Tuning a nanobody against a bacterial OsmC family peroxiredoxin

The starting design was a nanobody of 119 residues, modelled with all three of its binding loops against a helical surface of a bacterial OsmC family peroxiredoxin. All structures, and the effect of every substitution, were predicted by computer rather than measured.

Target sequence: MVSIKYKKGENEIYNASGHQLHGSKSAGLTGLNPRELLEASLGLCVSITLSNILERDNIPFEDGELDIKVDASKTEGAGNRFTDFKVDFDFPDLDPKYKKKLKLLIERGCTISNTLKQGAKIELVDSSEGDADING

Starting nanobody: QVQLVESGGGLVQAGGTLKLSCAASGSTFSILEMAWYRQAPGKQRELVASIVSPEFIEYADSVKGRFTISKDNAENTLYLRMNSLKPEDTAVYYCKASAMEIFRLKDYWGQGTQVTVSS

Residues are numbered sequentially along each chain, not by an antibody scheme. In the binder's CDR1 loop, Leu32 lay against target Arg108 and Gly109, with a backbone hydrogen bond to the arginine, while Glu33 formed salt bridges with target Arg56 and Lys101. In CDR2, Val52 rested on target Lys101, Leu104 and Leu105 and made a backbone hydrogen bond to Arg108. Binder Glu55 paired with target Lys100, and binder Phe56 covered target Lys97, Lys100, Lys101 and Leu104. In CDR3, Met100 met target Thr49 and Gly109, Phe103 met target Cys45 and Ile48, and the binder's own Leu105 leaned on target Asn52 and Arg56.

The first variant, S53D with F56Y and I102V, left predicted binding about the same. Binder Asp53 formed a salt bridge with target Arg108, which the serine had only brushed, but Tyr56 no longer packed against target Lys100 or Leu104, and binder Leu32 lost its backbone hydrogen bond. These changes may have cancelled out. The starting design remained the running best.

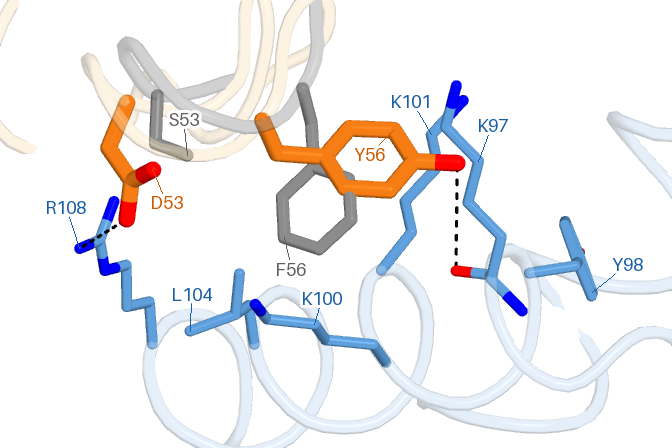
Binder F56Y and S53D near target Lys97, Lys100, Lys101, Leu104 and Arg108, with old side chains in gray, new ones in orange and target residues in blue. Only one of the repeated predictions is pictured each time, with dashes for its possible hydrogen bonds; the text goes by what most predictions agree on, which may be fewer bonds.

L32D with E33Q was predicted to bind worse. The variant could not be placed reliably on the target, so its contacts were unknown. Plausibly, it suffered from putting a charge at a packing position while removing the charge that had paired with target Arg56 and Lys101.

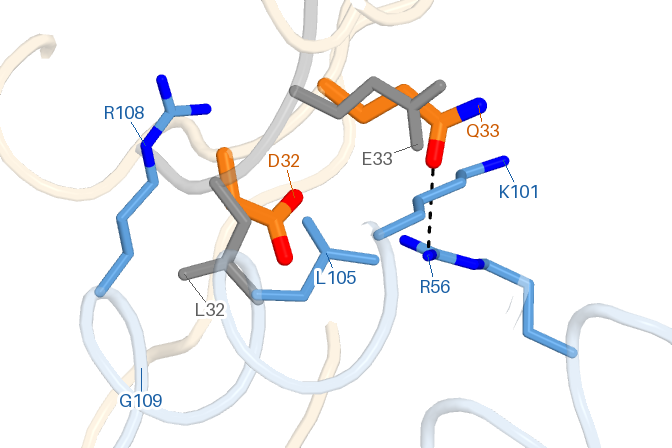
Binder L32D and E33Q with target Arg56, Lys101, Leu105, Arg108 and Gly109.

Combining V52D, E55K, F56L and F103Q gave a large predicted loss. Again no dependable arrangement emerged. The substitutions made two hydrophobic contact residues polar, removed the ring at binder position 56 and put a positive charge where a glutamate had paired with target Lys100. Any of these could have contributed.

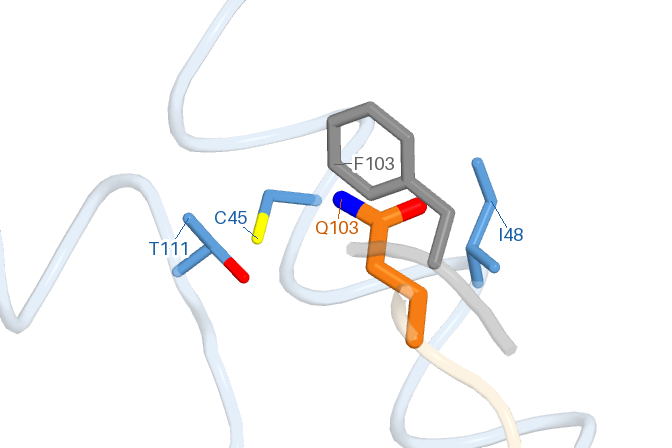
Binder F103Q with target Cys45, Ile48 and Thr111.

Together, S53R, F103E, R104Q and L105V were predicted to destabilize the complex. Binder Glu103 kept a backbone hydrogen bond to target Asn52 but gave up the ring's contacts with Cys45 and Ile48, and the shorter Val105 no longer reached target Arg56. Binder Arg53 found a salt bridge with target Glu107, though it also approached the positive Arg108. Lost packing and repulsion probably outweighed the new pairing.

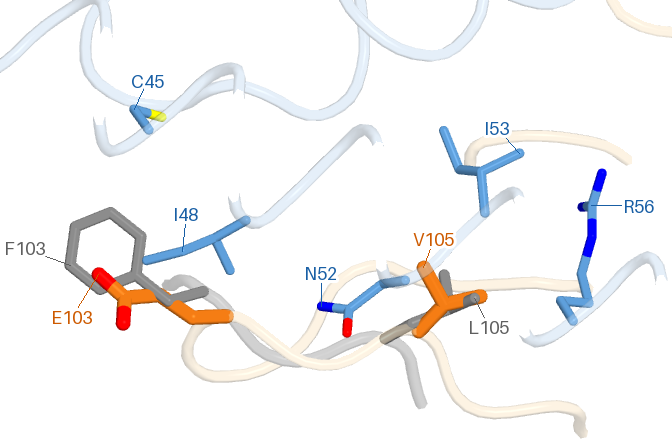
Binder F103E and L105V with target Cys45, Ile48, Asn52, Ile53 and Arg56.

A variant carrying L32F, E55H, S98I and I102V was predicted to bind worse. Binder Phe32 stayed on target Arg108 and exchanged Gly109 for Leu105. His55 lost the salt bridge to target Lys100, and neither Ile98 nor Val102 of the binder made a lasting contact, so the added hydrophobic bulk seemed to buy little.

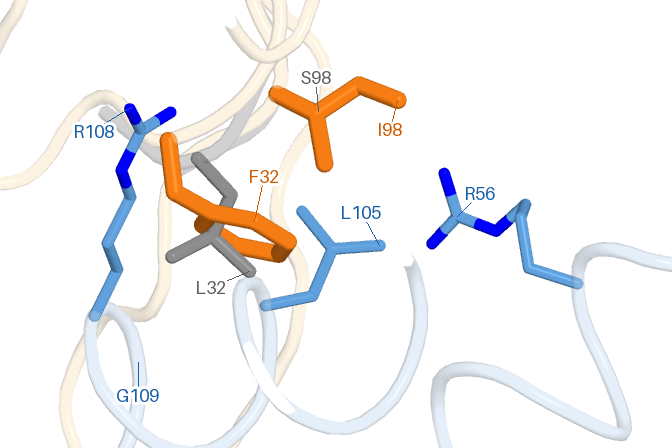
Binder L32F and S98I with target Arg56, Leu105, Arg108 and Gly109.

The pair V52I and S98R brought a predicted loss. Binder Ile52 made the same contacts as the valine, and Arg98 formed a salt bridge with target Asp57. Target Arg56 gained bonds to binder Leu105 and Asp107 but lost its salt bridge to Glu33. The incoming arginine may have disturbed a pairing worth more than its replacements.

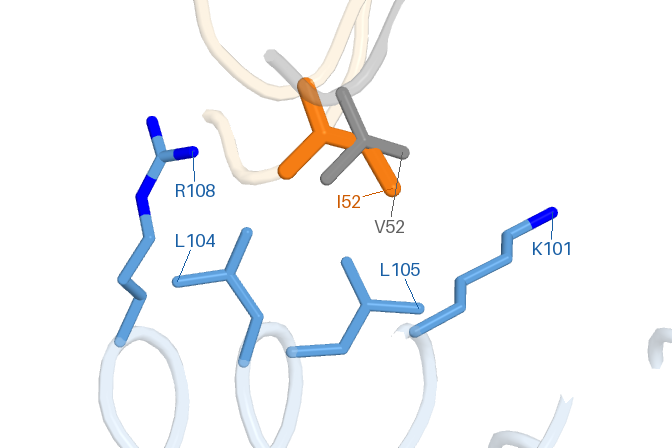
Binder V52I with target Lys101, Leu104, Leu105 and Arg108.

L32I with D107N was predicted to boost binding. Binder Ile32 kept its hold on target Arg108 and packed against target Leu105 in place of Gly109, giving it a hydrophobic side chain as a partner. Asn107 settled against target Arg56, where the aspartate had made no lasting contact. Binder Ser98 also gained a hydrogen bond to that arginine, and binder Glu58 came to rest on target Lys97. Either substitution could have been responsible, and both were carried forward in the new running best.

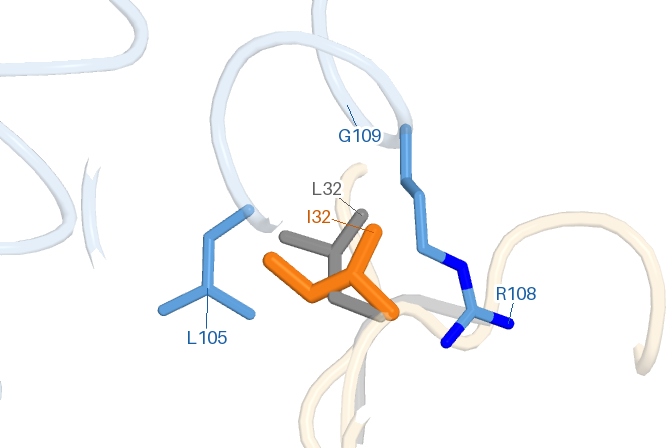
Binder L32I with target Leu105, Arg108 and Gly109.

On this background, F56Q and N107L made no appreciable difference to predicted binding. Binder Gln56 packed only against target Lys101, while Leu107 stayed on target Arg56. New contacts from binder Val52 to target Arg108 and from binder Phe103 to target Ile112 may have made up for the missing ring. Neither substitution was kept.

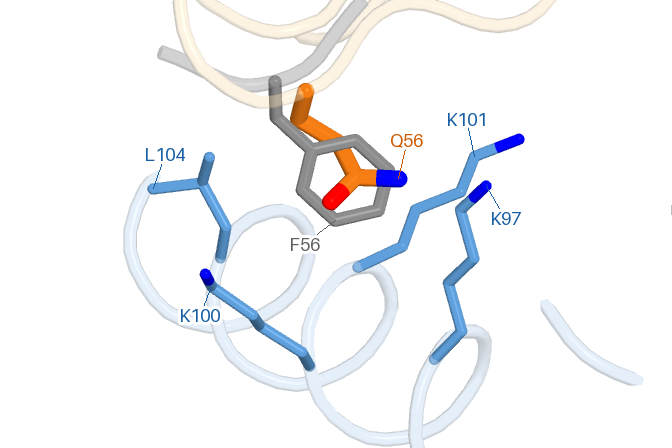
Binder F56Q with target Lys97, Lys100, Lys101 and Leu104.

S50A and F56S together were predicted to diminish binding. Binder Ser50 had only grazed target Lys101, so the likelier cause was position 56, where serine was too short to cover the target's lysine chains and Leu104. Binder Glu58 also lost its packing against target Lys97.

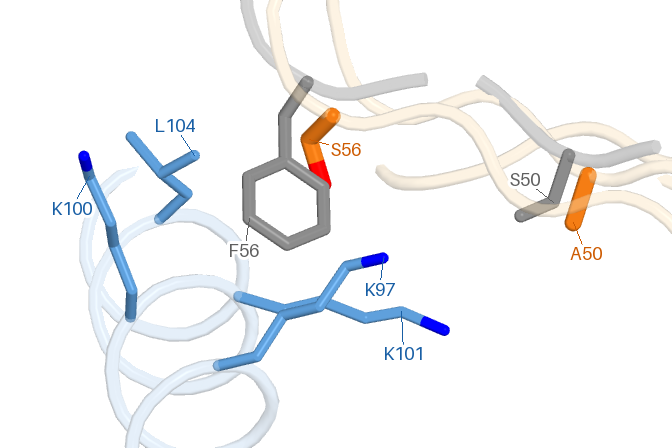
Binder F56S and S50A with target Lys97, Lys100, Lys101 and Leu104.

With E58D and S98T, the result was a predicted loss. Binder Glu58 had formed salt bridges with target Lys97 and Lys101, whereas aspartate, one carbon shorter, scarcely reached Lys101. Thr98 lost the serine's hydrogen bond to target Arg56. Both substitutions preserved chemical character, which suggested that reach and geometry mattered too.

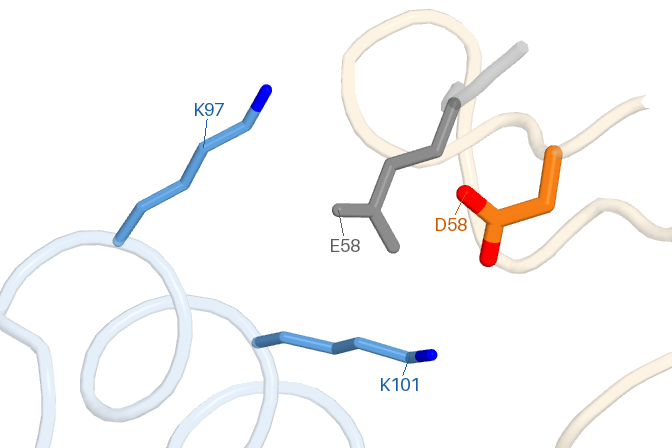
Binder E58D with target Lys97 and Lys101.

The variant with I32D, V52I and F56P was predicted to bind far worse. It had no trustworthy position on the target from which to read contacts. Aspartate probably suited target Leu105 poorly, and proline both removed a broad aromatic surface and may have distorted the CDR2 backbone.

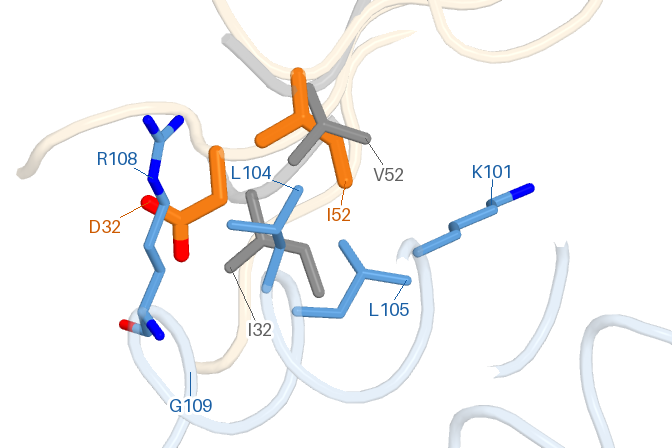
Binder V52I and I32D with target Lys101, Leu104, Leu105, Arg108 and Gly109.

S53D, E55S, S98D and N107A were together predicted to stabilize the complex. Binder Asp98 replaced a hydrogen bond to target Arg56 with a salt bridge, while Ala107 withdrew from that arginine. Asp53 and Ser55 only skimmed the target, and Glu55 had already lost its partner in the running best. Binder Glu33 gained packing against target Leu105, as did binder Leu105 against target Ile53, although binder Val52 lost its backbone hydrogen bond. The new salt bridge was the most evident explanation, but it was not tested alone. This variant became the running best.

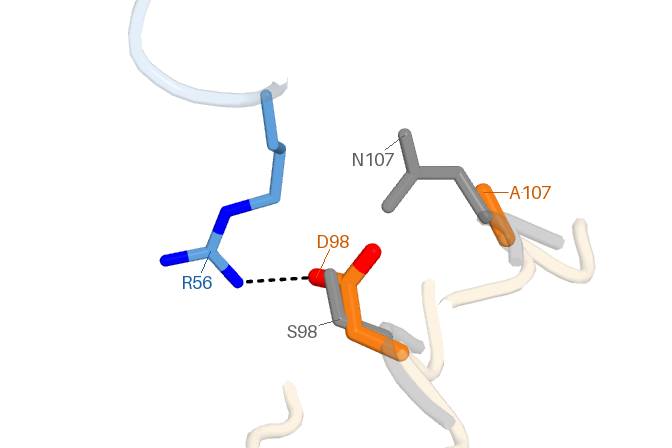
Binder S98D and N107A with target Arg56.

Adding T28V, F29D and I102N produced a predicted gain. None of the new side chains touched the target consistently, and the old Ile102 had merely brushed target Thr111. Binder Phe103 regained a backbone hydrogen bond to target Asn52 but slipped off Ile48. The contacts did not explain the gain. All three substitutions passed into the running best.

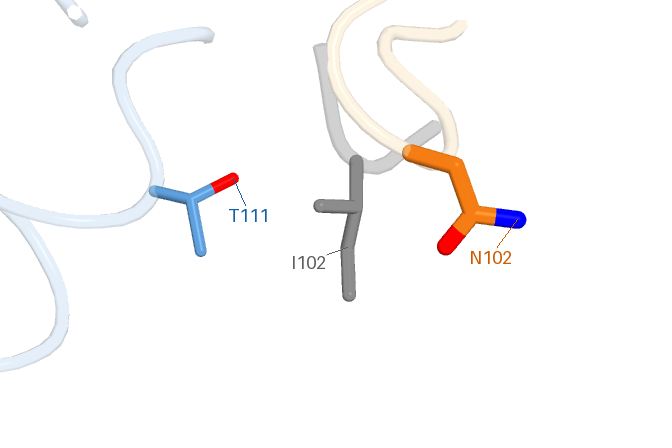
Binder I102N with target Thr111.

The set I32L, D53T, D98S and M100F was predicted to diminish binding. Binder Phe100 kept the methionine's contacts and added target Ile48 and Asn52. However, Leu32 moved off target Leu105, and Ser98 offered target Arg56 a hydrogen bond in place of the salt bridge. These reversions could account for the loss, leaving the worth of Phe100 unresolved.

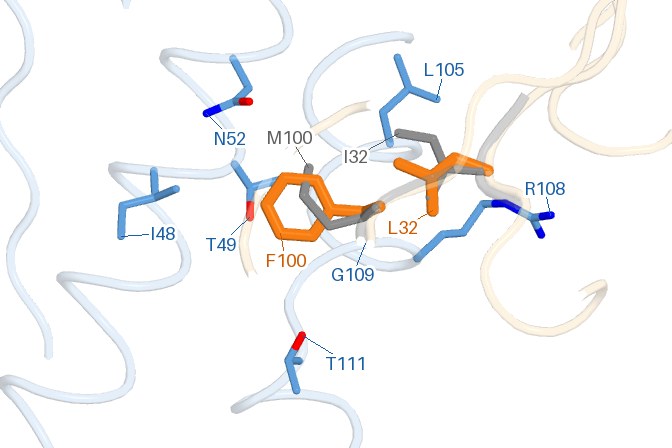
Binder M100F and I32L with target Ile48, Thr49, Asn52, Leu105, Arg108 and Gly109.

I32W with F56V was predicted to destabilize the complex greatly. Binder Trp32 spread across target Thr49, Ile53, Leu105, Arg108 and Gly109 but lacked the backbone hydrogen bond to Arg108. Binder Leu105 lost its hydrogen bond to target Asn52 and its packing against Ile53, and Val56 fell short of target Lys97 and Lys100. The bulky indole may have displaced its neighbors while the valine left part of the surface uncovered.

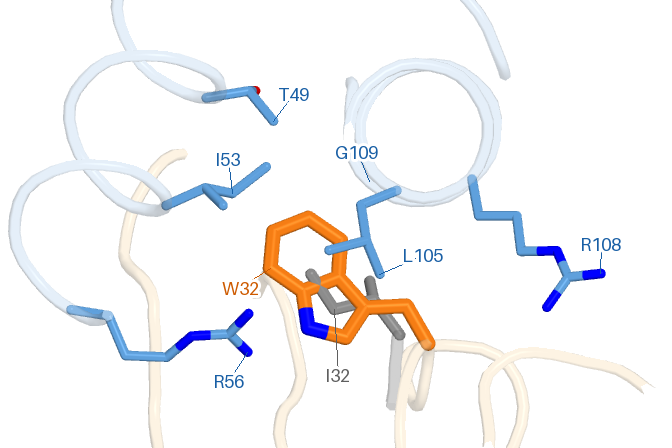
Binder I32W with target Thr49, Ile53, Arg56, Leu105, Arg108 and Gly109.

The best design overall carried T28V, F29D, L32I, S53D, E55S, S98D, I102N and D107A relative to the start. It was predicted to bind far better than the starting nanobody, with moderate confidence in the modelled interface.

Final nanobody: QVQLVESGGGLVQAGGTLKLSCAASGSVDSIIEMAWYRQAPGKQRELVASIVDPSFIEYADSVKGRFTISKDNAENTLYLRMNSLKPEDTAVYYCKADAMENFRLKAYWGQGTQVTVSS

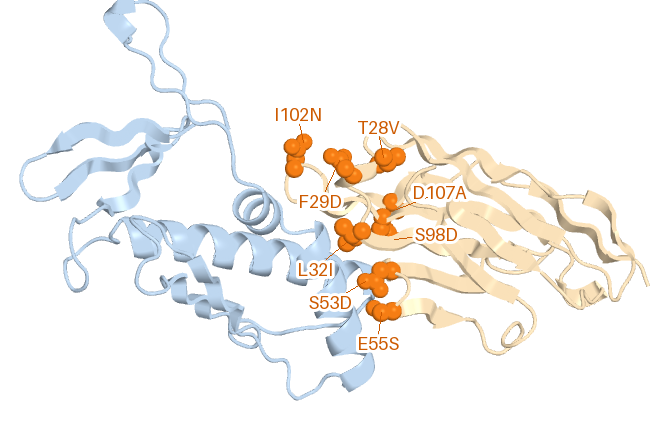
The whole final complex, with the target in pale blue, the binder in pale orange and side chains that differ from the start as orange spheres.

On this target, the predictions favored a binder that paired acidic side chains with the basic surface and packed hydrophobic ones between them. Binder Glu33, Glu58 and Asp98 supplied the charges for target Arg56 and Lys101. Variants with the shorter aspartate at position 58, or with isoleucine, arginine or threonine at 98, fared worse. Packing came from the medium-sized binder residues Ile32 and Val52 around target Leu105, and from Met100, Phe103 and Leu105 of CDR3 along the target stretch from Cys45 to Arg56. Binder position 56 appeared to need a side chain long enough to lie along the target's lysines: phenylalanine covered them most fully, though tyrosine and glutamine were tolerated.

Because every variant combined substitutions, these preferences remained inferences. Within that limit, the predictions favored keeping the acidic partners of target Arg56 and Lys101, and avoiding aspartate or a large aromatic ring at binder position 32, a charge at 52, a small residue or proline at 56, and a polar side chain at 103.